# Nanobody design against a Micrococcales VRR-NUC domain-containing protein

The starting design was a 121-residue nanobody modelled against a helix and the adjoining strand and loops of a VRR-NUC domain-containing protein from Micrococcales. All structures and effects described here came from prediction and may not match real binding.

Target sequence: MSERQLQELIIDLAKRMGWLSFHDYDSRRSTPGFPDLVMVHPRQCRILWRELKSETGTTRAEQKAWISALSLVGADVDVWRPRDWVSGRIERELRGQ

Starting nanobody: QVQLVESGGGLVQAGGSLRLSCAASGFTPDDYIAHWYRQAPGKEREWVAAISSSSGATHYADSVKGRFTISRDNAKNTVYLQMNSLKPEDTAVYYCNVKAFDDDDDLLNYWGQGTQVTVSS

A model of the two together, with the target as the first chain:
């Protein structure tokens, strides 16, 4: 499963659950390393910041810097891979569990 | 294999103090972000505080600023939460969390089992 395929599955599921989602359409004009996905659920009062990776993809230095900074200020930031879709982890996180 | 064990919880009167500890065993990365979270009955888990192992920078949720202090002891691989001026609304199970990148740039995400804090009025 590619990173793009994973993103499409996540956005579709999140929309059905009531999440508003943002992903960068034109990363060439964005700050390097910003997380791939930002999602907001108004009724759950939650914001998720998620870096998406293929099963074997690595995290670049700019991405690690963003993830660490977001983590340090208490943002809900993490990395999602295809195995997290298959295991049901992503669905559980979207539900708040 | 990292295990995080919280301790130091208990029953305390409002206005009192407690110090929580989170001890890591097995494997401890040198560069990590540690957190405290809490979850009250019937509520979602909430973030409380964070500390960077490398810079020592700290951050707090607004609800605990000025009352709680996160710290670490490098020699003991232990993270602390000093909780002062406790209120009944601080009653919760407190969880330790550690996030770190490994040598393959994978994000490792460890959770402890939690320790109960009960603040009586």
């Amino acid at each position: 499963m590619s990173e793009r395929q994973l993103q499409e599955l996540i956005i579709d599921l999140a929309k059905r659950m009531g999440w508003l989602s943002f992903h960068d359409y034109d990363s060439r004009r964005s700050t390097p390393g910003f997380p791939d996905l930002v999602m907001v659920h108004p009724r759950q009062c939650r914001i998720l910041w998620r870096e998406l990776k293929s099963e074997t993809g690595t995290t670049r230095a700019e991405q690690k810097a963003w993830i660490s900074a977001l983590s340090l200020v208490g943002a809900d930031v993490d990395v999602w891979r295809p195995r997290d879709w298959v295991s049901g982890r992503i669905e559980r996180e979207l539900r708040g569990q | 294999q990292v295990q995080l064990v919280e301790s130091g919880g208990g029953l305390v009167q409002a206005g009192g103090s407690l110090r929580l500890s989170c001890a890591a065993s097995g494997f401890t990365p040198d560069d990590y972000i540690a957190h405290w979270y809490r979850q009250a009955p019937g509520k979602e888990r909430e973030w409380v505080a964070a500390i960077s192992s490398s810079s020592g920078a700290t951050h707090y949720a607004d609800s605990v600023k000025g009352r709680f202090t996160i710290s670490r002891d490098n020699a003991k691989n232990t993270v602390y939460l000093q909780m002062n001026s406790l209120k009944p609304e601080d009653t919760a199970v407190y969880y330790c969390n550690v996030k770190a990148f490994d040598d393959d740039d994978d994000l490792l995400n460890y959770w402890g089992q939690g320790t109960q804090v009960t603040v009586s009025s």

Numbering runs sequentially along each chain, without an antibody scheme. Nanobody residues I33, H35, W47, A50, S52 and H59 gathered around target residues S71 to G74, at the end of the helix. In CDR3, F101 lay against target T59, K64 and I67, while D105 and D106 formed salt bridges with target K64 and R81. Nanobody L107 and N109 met the target strand around D78. All replacements were in the nanobody, and each mutant was built from and compared with the best design so far, called the working design.

Mutant 1 was A57S+A100G+N109S. A57 grazed target L72, A100 had no consistent contact, and N109 hydrogen-bonded to target D78. The combination was predicted to weaken binding greatly, and no reliable pose emerged. A lost hydrogen bond or a floppier CDR3 base may have contributed.

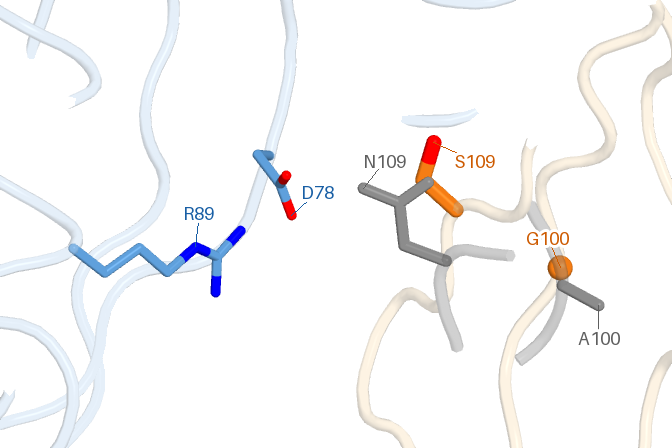
N109S and A100G with target D78 and R89, showing old side chains in gray, new ones in orange and target residues in blue. Here and below, any dashes link polar atoms that lie close in one sampled model; some don't hold up in repeat predictions, and the text doesn't count them.

Mutant 2, I33V+N109S, shortened the CDR1 residue resting on target S71 and L72 and removed the amide bonded to target D78. It was inferior by the score. V33 kept both contacts and added target S68, but S109 made no lasting contact and nanobody L107 left target V79. A looser hold on the strand may have outweighed gains elsewhere, including a salt bridge from D106 to target R83.

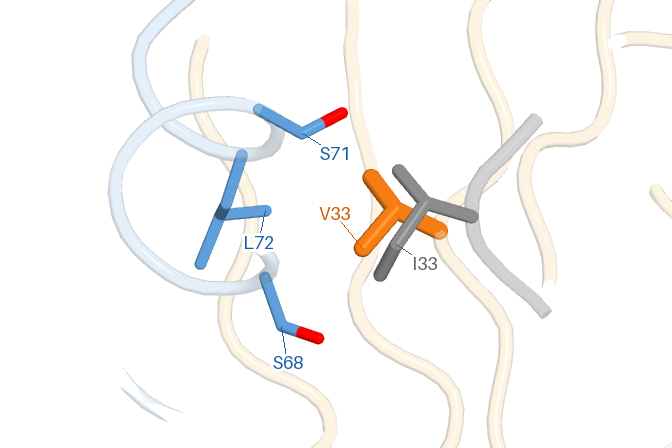
I33V with target S68, S71 and L72.

Mutant 3 carried I51T+F101L. I51 only brushed target L72, whereas F101 covered target T59, K64 and I67. The calculation strongly disfavored the pair and could not place the nanobody with confidence. Leucine may cover that patch less well than a flat ring, though threonine could also have disturbed CDR2.

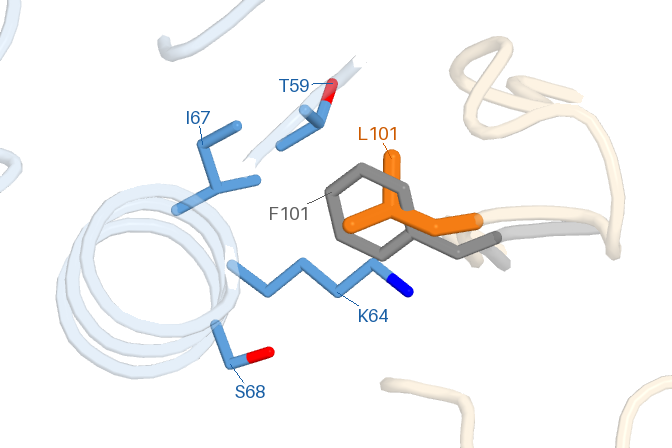
F101L with target T59, K64, I67 and S68.

Mutant 4, I33Y+A57W+L107Q, changed two residues near target L72 and the leucine lying on target D78 and V79. It was far inferior by the score, with no dependable pose. Crowding by two new rings and the loss of a nonpolar contact on the strand were both plausible causes.

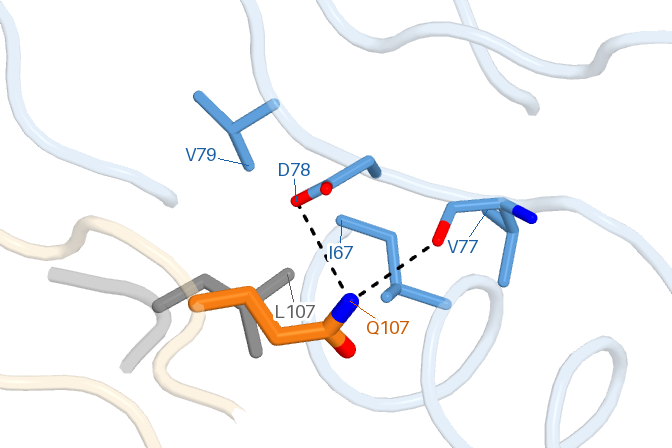
L107Q with target I67, V77, D78 and V79.

Mutant 5 was S52G+D104N. S52 sat against target L72, and D104 lightly touched target T58. These replacements were predicted to weaken binding sharply and left the pose uncertain. Glycine offered no side chain to the helix and asparagine removed a negative charge near a basic surface, either of which might have mattered.

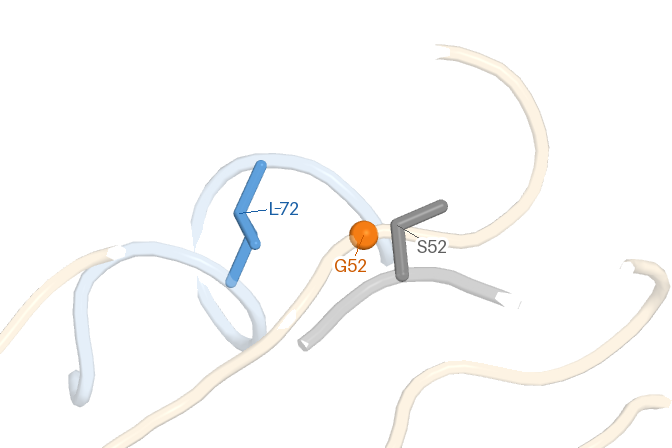
S52G with target L72.

Mutant 6 combined D105T+D106N+L107A in CDR3. The aspartates had paired with target K64 and R81, and L107 had rested on target D78 and V79. This set was heavily disfavored by the calculation, which settled on no pose. Giving up two salt bridges and most of a nonpolar side chain together probably left the loop too little grip.

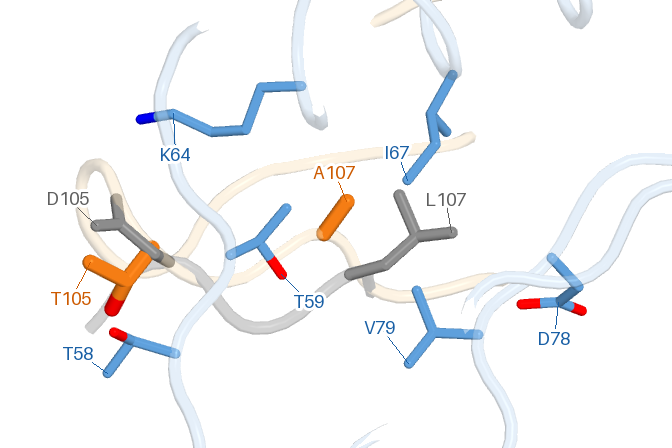
L107A and D105T, overlaid on the earlier pose, with target T58, T59, K64, I67, D78 and V79.

Mutant 7, I33Y+F101E, altered the residue on target S71 and L72 and the ring on target T59, K64 and I67. By the score it was much inferior, and its placement was unreliable. Although glutamate could in principle pair with K64, it probably suited nonpolar I67 poorly, and tyrosine may again have been too bulky.

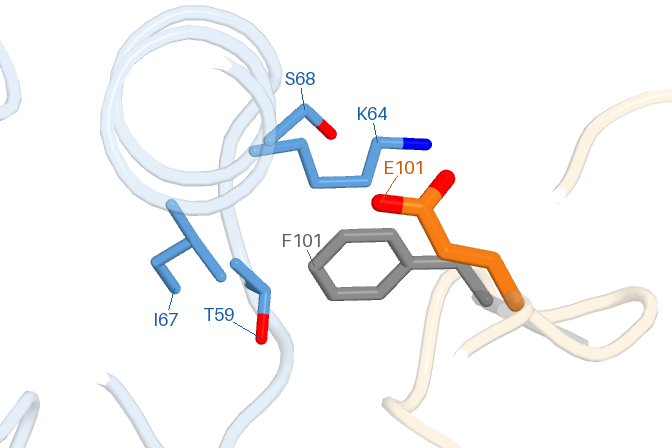
F101E, overlaid on the earlier pose, with target T59, K64, I67 and S68.

Mutant 8 was I33V+A50G+D105G. I33 and A50 both touched target L72, while D105 had a salt bridge to target K64 and a backbone hydrogen bond to target T59. The trio was predicted to strengthen binding and became the working design. V33 added target S68, G50 kept only marginal contact, and nanobody H35 now reached L72. G105 retained the backbone bond, D104 gained one to target R81, and D106 packed against that arginine. Smaller residues may have let the nanobody reseat, offsetting the loss of the K64 salt bridge and of N109's bond to target D78.

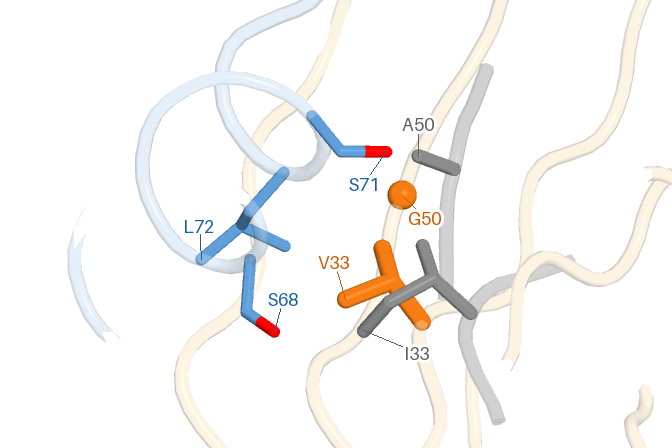
I33V and A50G with target S68, S71 and L72.

Mutant 9 introduced F101R+D104E. F101 now lay on target K64 and I67, and the D104 backbone bonded to target R81. The calculation strongly disfavored this mutant and gave no trustworthy pose. Arginine beside K64 was the likelier cause, since it brought like charges together, whereas glutamate preserved the existing charge.

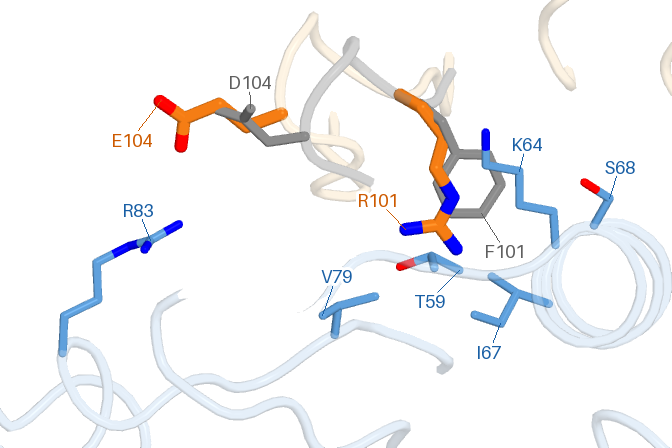
F101R and D104E, overlaid on the earlier pose, with target T59, K64, I67, S68, V79 and R83.

Mutant 10, D104N+L107S, changed the residue bonded to target R81 and the leucine that had shifted onto target I67. It was predicted to weaken binding considerably. S107 hydrogen-bonded to target D78, but N104 lost the R81 bond, and both H35 on target L72 and D106 on R81 lost their packing. One new polar contact apparently could not make up for these losses.

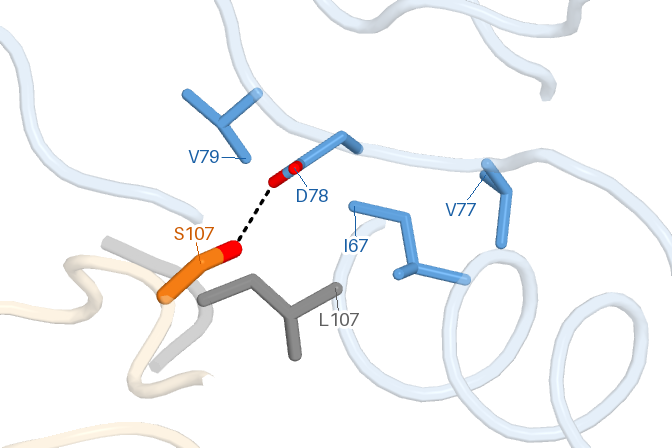
L107S with target I67, V77, D78 and V79.

Mutant 11 was A57S+G105A. A57 skimmed target L72, and G105 held target T59 through its backbone. The result was far inferior by the score and had no clear pose. The loop may have come to depend on glycine's flexibility, but A57S, also present in mutant 1, could equally have been responsible.

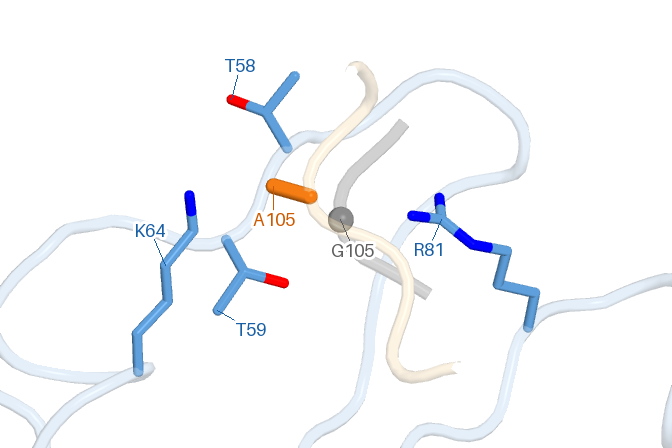
G105A with target T58, T59, K64 and R81.

Mutant 12, A57N+D104R, replaced the alanine at the edge of target L72 and reversed the charge of the residue bonded to target R81. Predicted binding was essentially unchanged, so the working design stayed. N57 remained peripheral. R104 kept the backbone bond and added a hydrogen bond to the backbone of target E55, perhaps balancing repulsion from target R81 and R83.

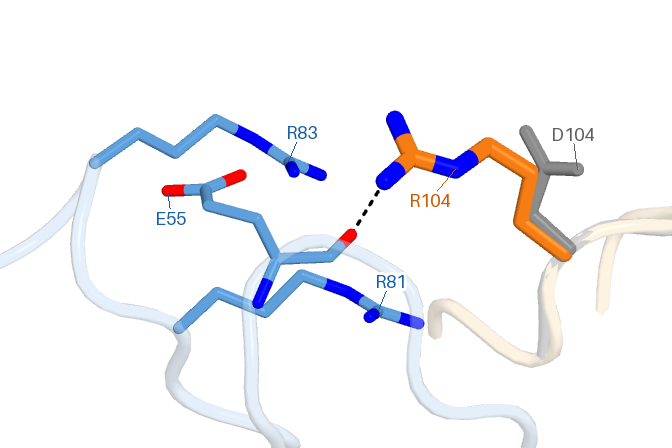
D104R with target E55, R81 and R83.

Mutant 13 paired D104E+N109S. D104 had its backbone bond to target R81, and N109 no longer made steady contact. The calculation favored the pair, and both replacements were carried forward. E104 kept the bond and S109 stayed unengaged, while H35 lost some contact with target S71 and L72, and L107 loosened from target I67. The contacts did not explain the gain.

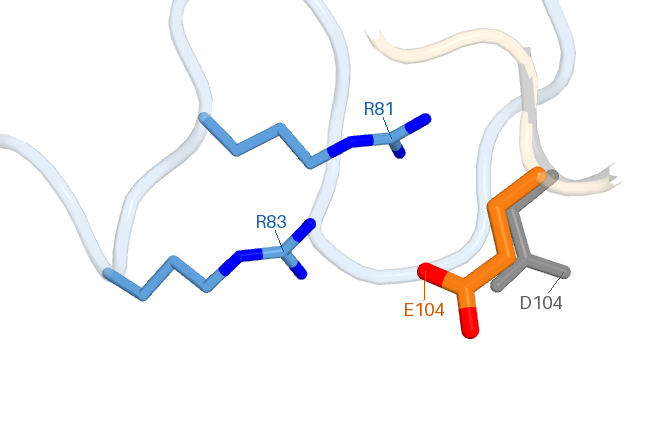
D104E with target R81 and R83.

Mutant 14 was I51F+S52W, at two CDR2 positions that by then only grazed target L72. It was superior by the score and became the working design. F51 stayed marginal, but W52 spread across target A65, S68, A69 and L72. The small helix residues probably left room for a broad ring to bury surface, although the tryptophan was not tested alone.

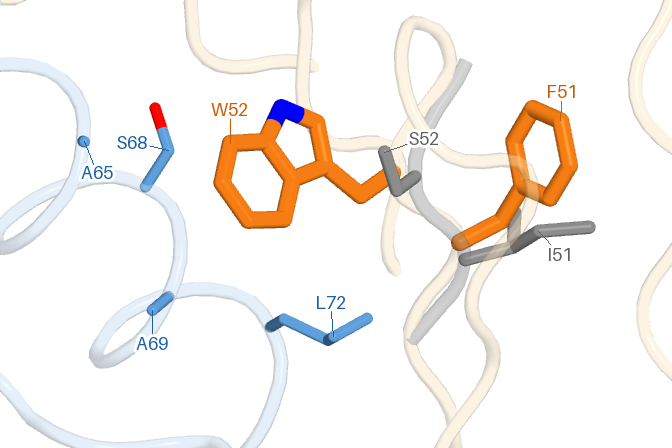
S52W and I51F with target A65, S68, A69 and L72.

Mutant 15 carried F101H+L107Y. F101 lay on target K64 and I67, and L107 loosely bordered target I67 and V77 to V79. The pair was predicted to weaken binding greatly. H101 kept the same partners, and Y107 packed on I67 and hydrogen-bonded to target S71. Nanobody H35 shifted from the S71 side chain to its backbone, and W47 left target V73. Tyrosine may have displaced H35, and histidine may have been too polar for its patch.

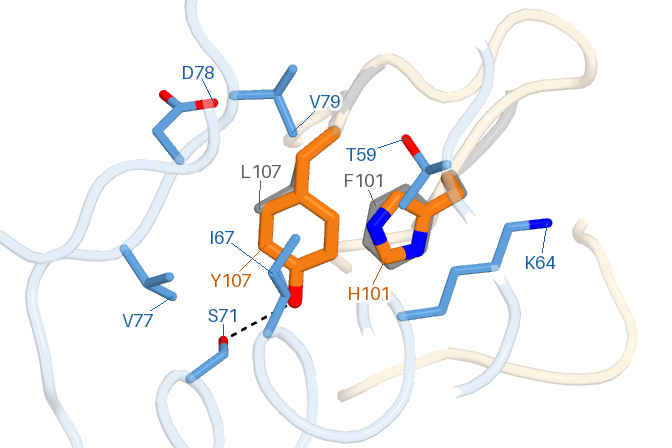
F101H and L107Y with target T59, K64, I67, S71, V77, D78 and V79.

Mutant 16 was T58L+G105L. The nanobody's T58 made slight contact with target L72, and G105 bonded to target T59. The calculation disfavored it by a wide margin. L58 remained peripheral, while L105 kept the bond and packed on target T59 and K64. However, E104 lost its backbone bond to target R81, suggesting that the added bulk shifted the loop.

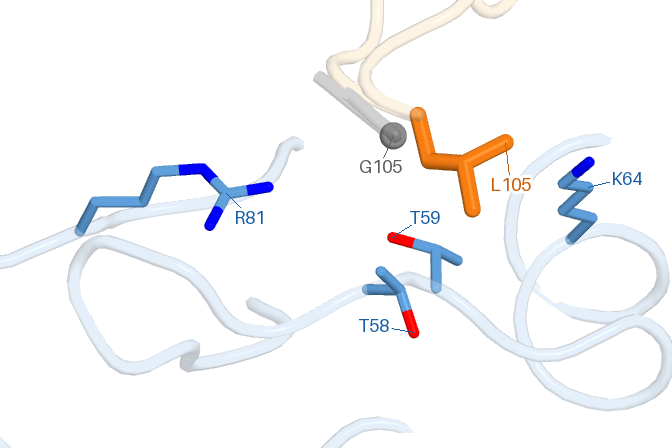
G105L with target T58, T59, K64 and R81.

The best design overall was mutant 14, which carried I33V+A50G+I51F+S52W+D104E+D105G+N109S. It was far superior to the starting design by the score, and its interface was predicted with confidence.

Final nanobody: QVQLVESGGGLVQAGGSLRLSCAASGFTPDDYVAHWYRQAPGKEREWVAGFWSSSGATHYADSVKGRFTISRDNAKNTVYLQMNSLKPEDTAVYYCNVKAFDDEGDLLSYWGQGTQVTVSS

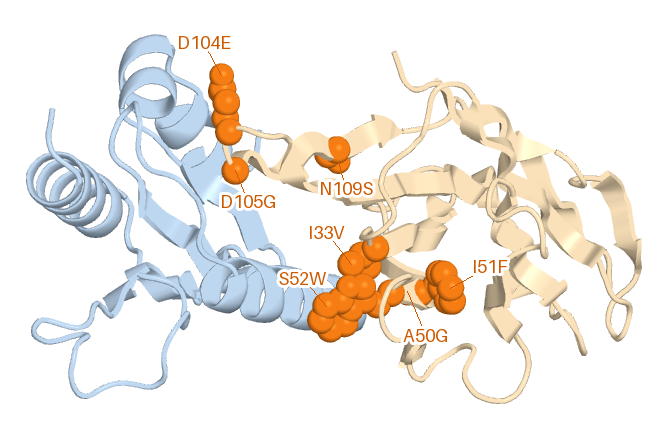
The whole final complex, with the target in pale blue, the nanobody in pale orange and side chains that differ from the start as orange spheres.

The predictions favored close, largely nonpolar coverage of the target helix. This came from a compact V33 on target S68, S71 and L72, a broad W52 along target A65 to L72, and W47 and H59 around target V73, with H35 hydrogen-bonding to target S71. In CDR3, they favored F101 on target K64 and I67, backbone bonds from E104 and G105 to target R81 and T59, and an acidic D106 facing target R81 and R83. The K64 salt bridge and the D78 hydrogen bond appeared dispensable.

The calculation disfavored every mutant that replaced F101 or L107, put tyrosine at position 33, serine at 57 or asparagine at 104, or placed threonine, alanine or leucine at 105. Since replacements always came in groups, these were cautions rather than isolated effects. Overall, the predictions favored adding bulk over the shallow helix face while preserving the CDR3 backbone bonds.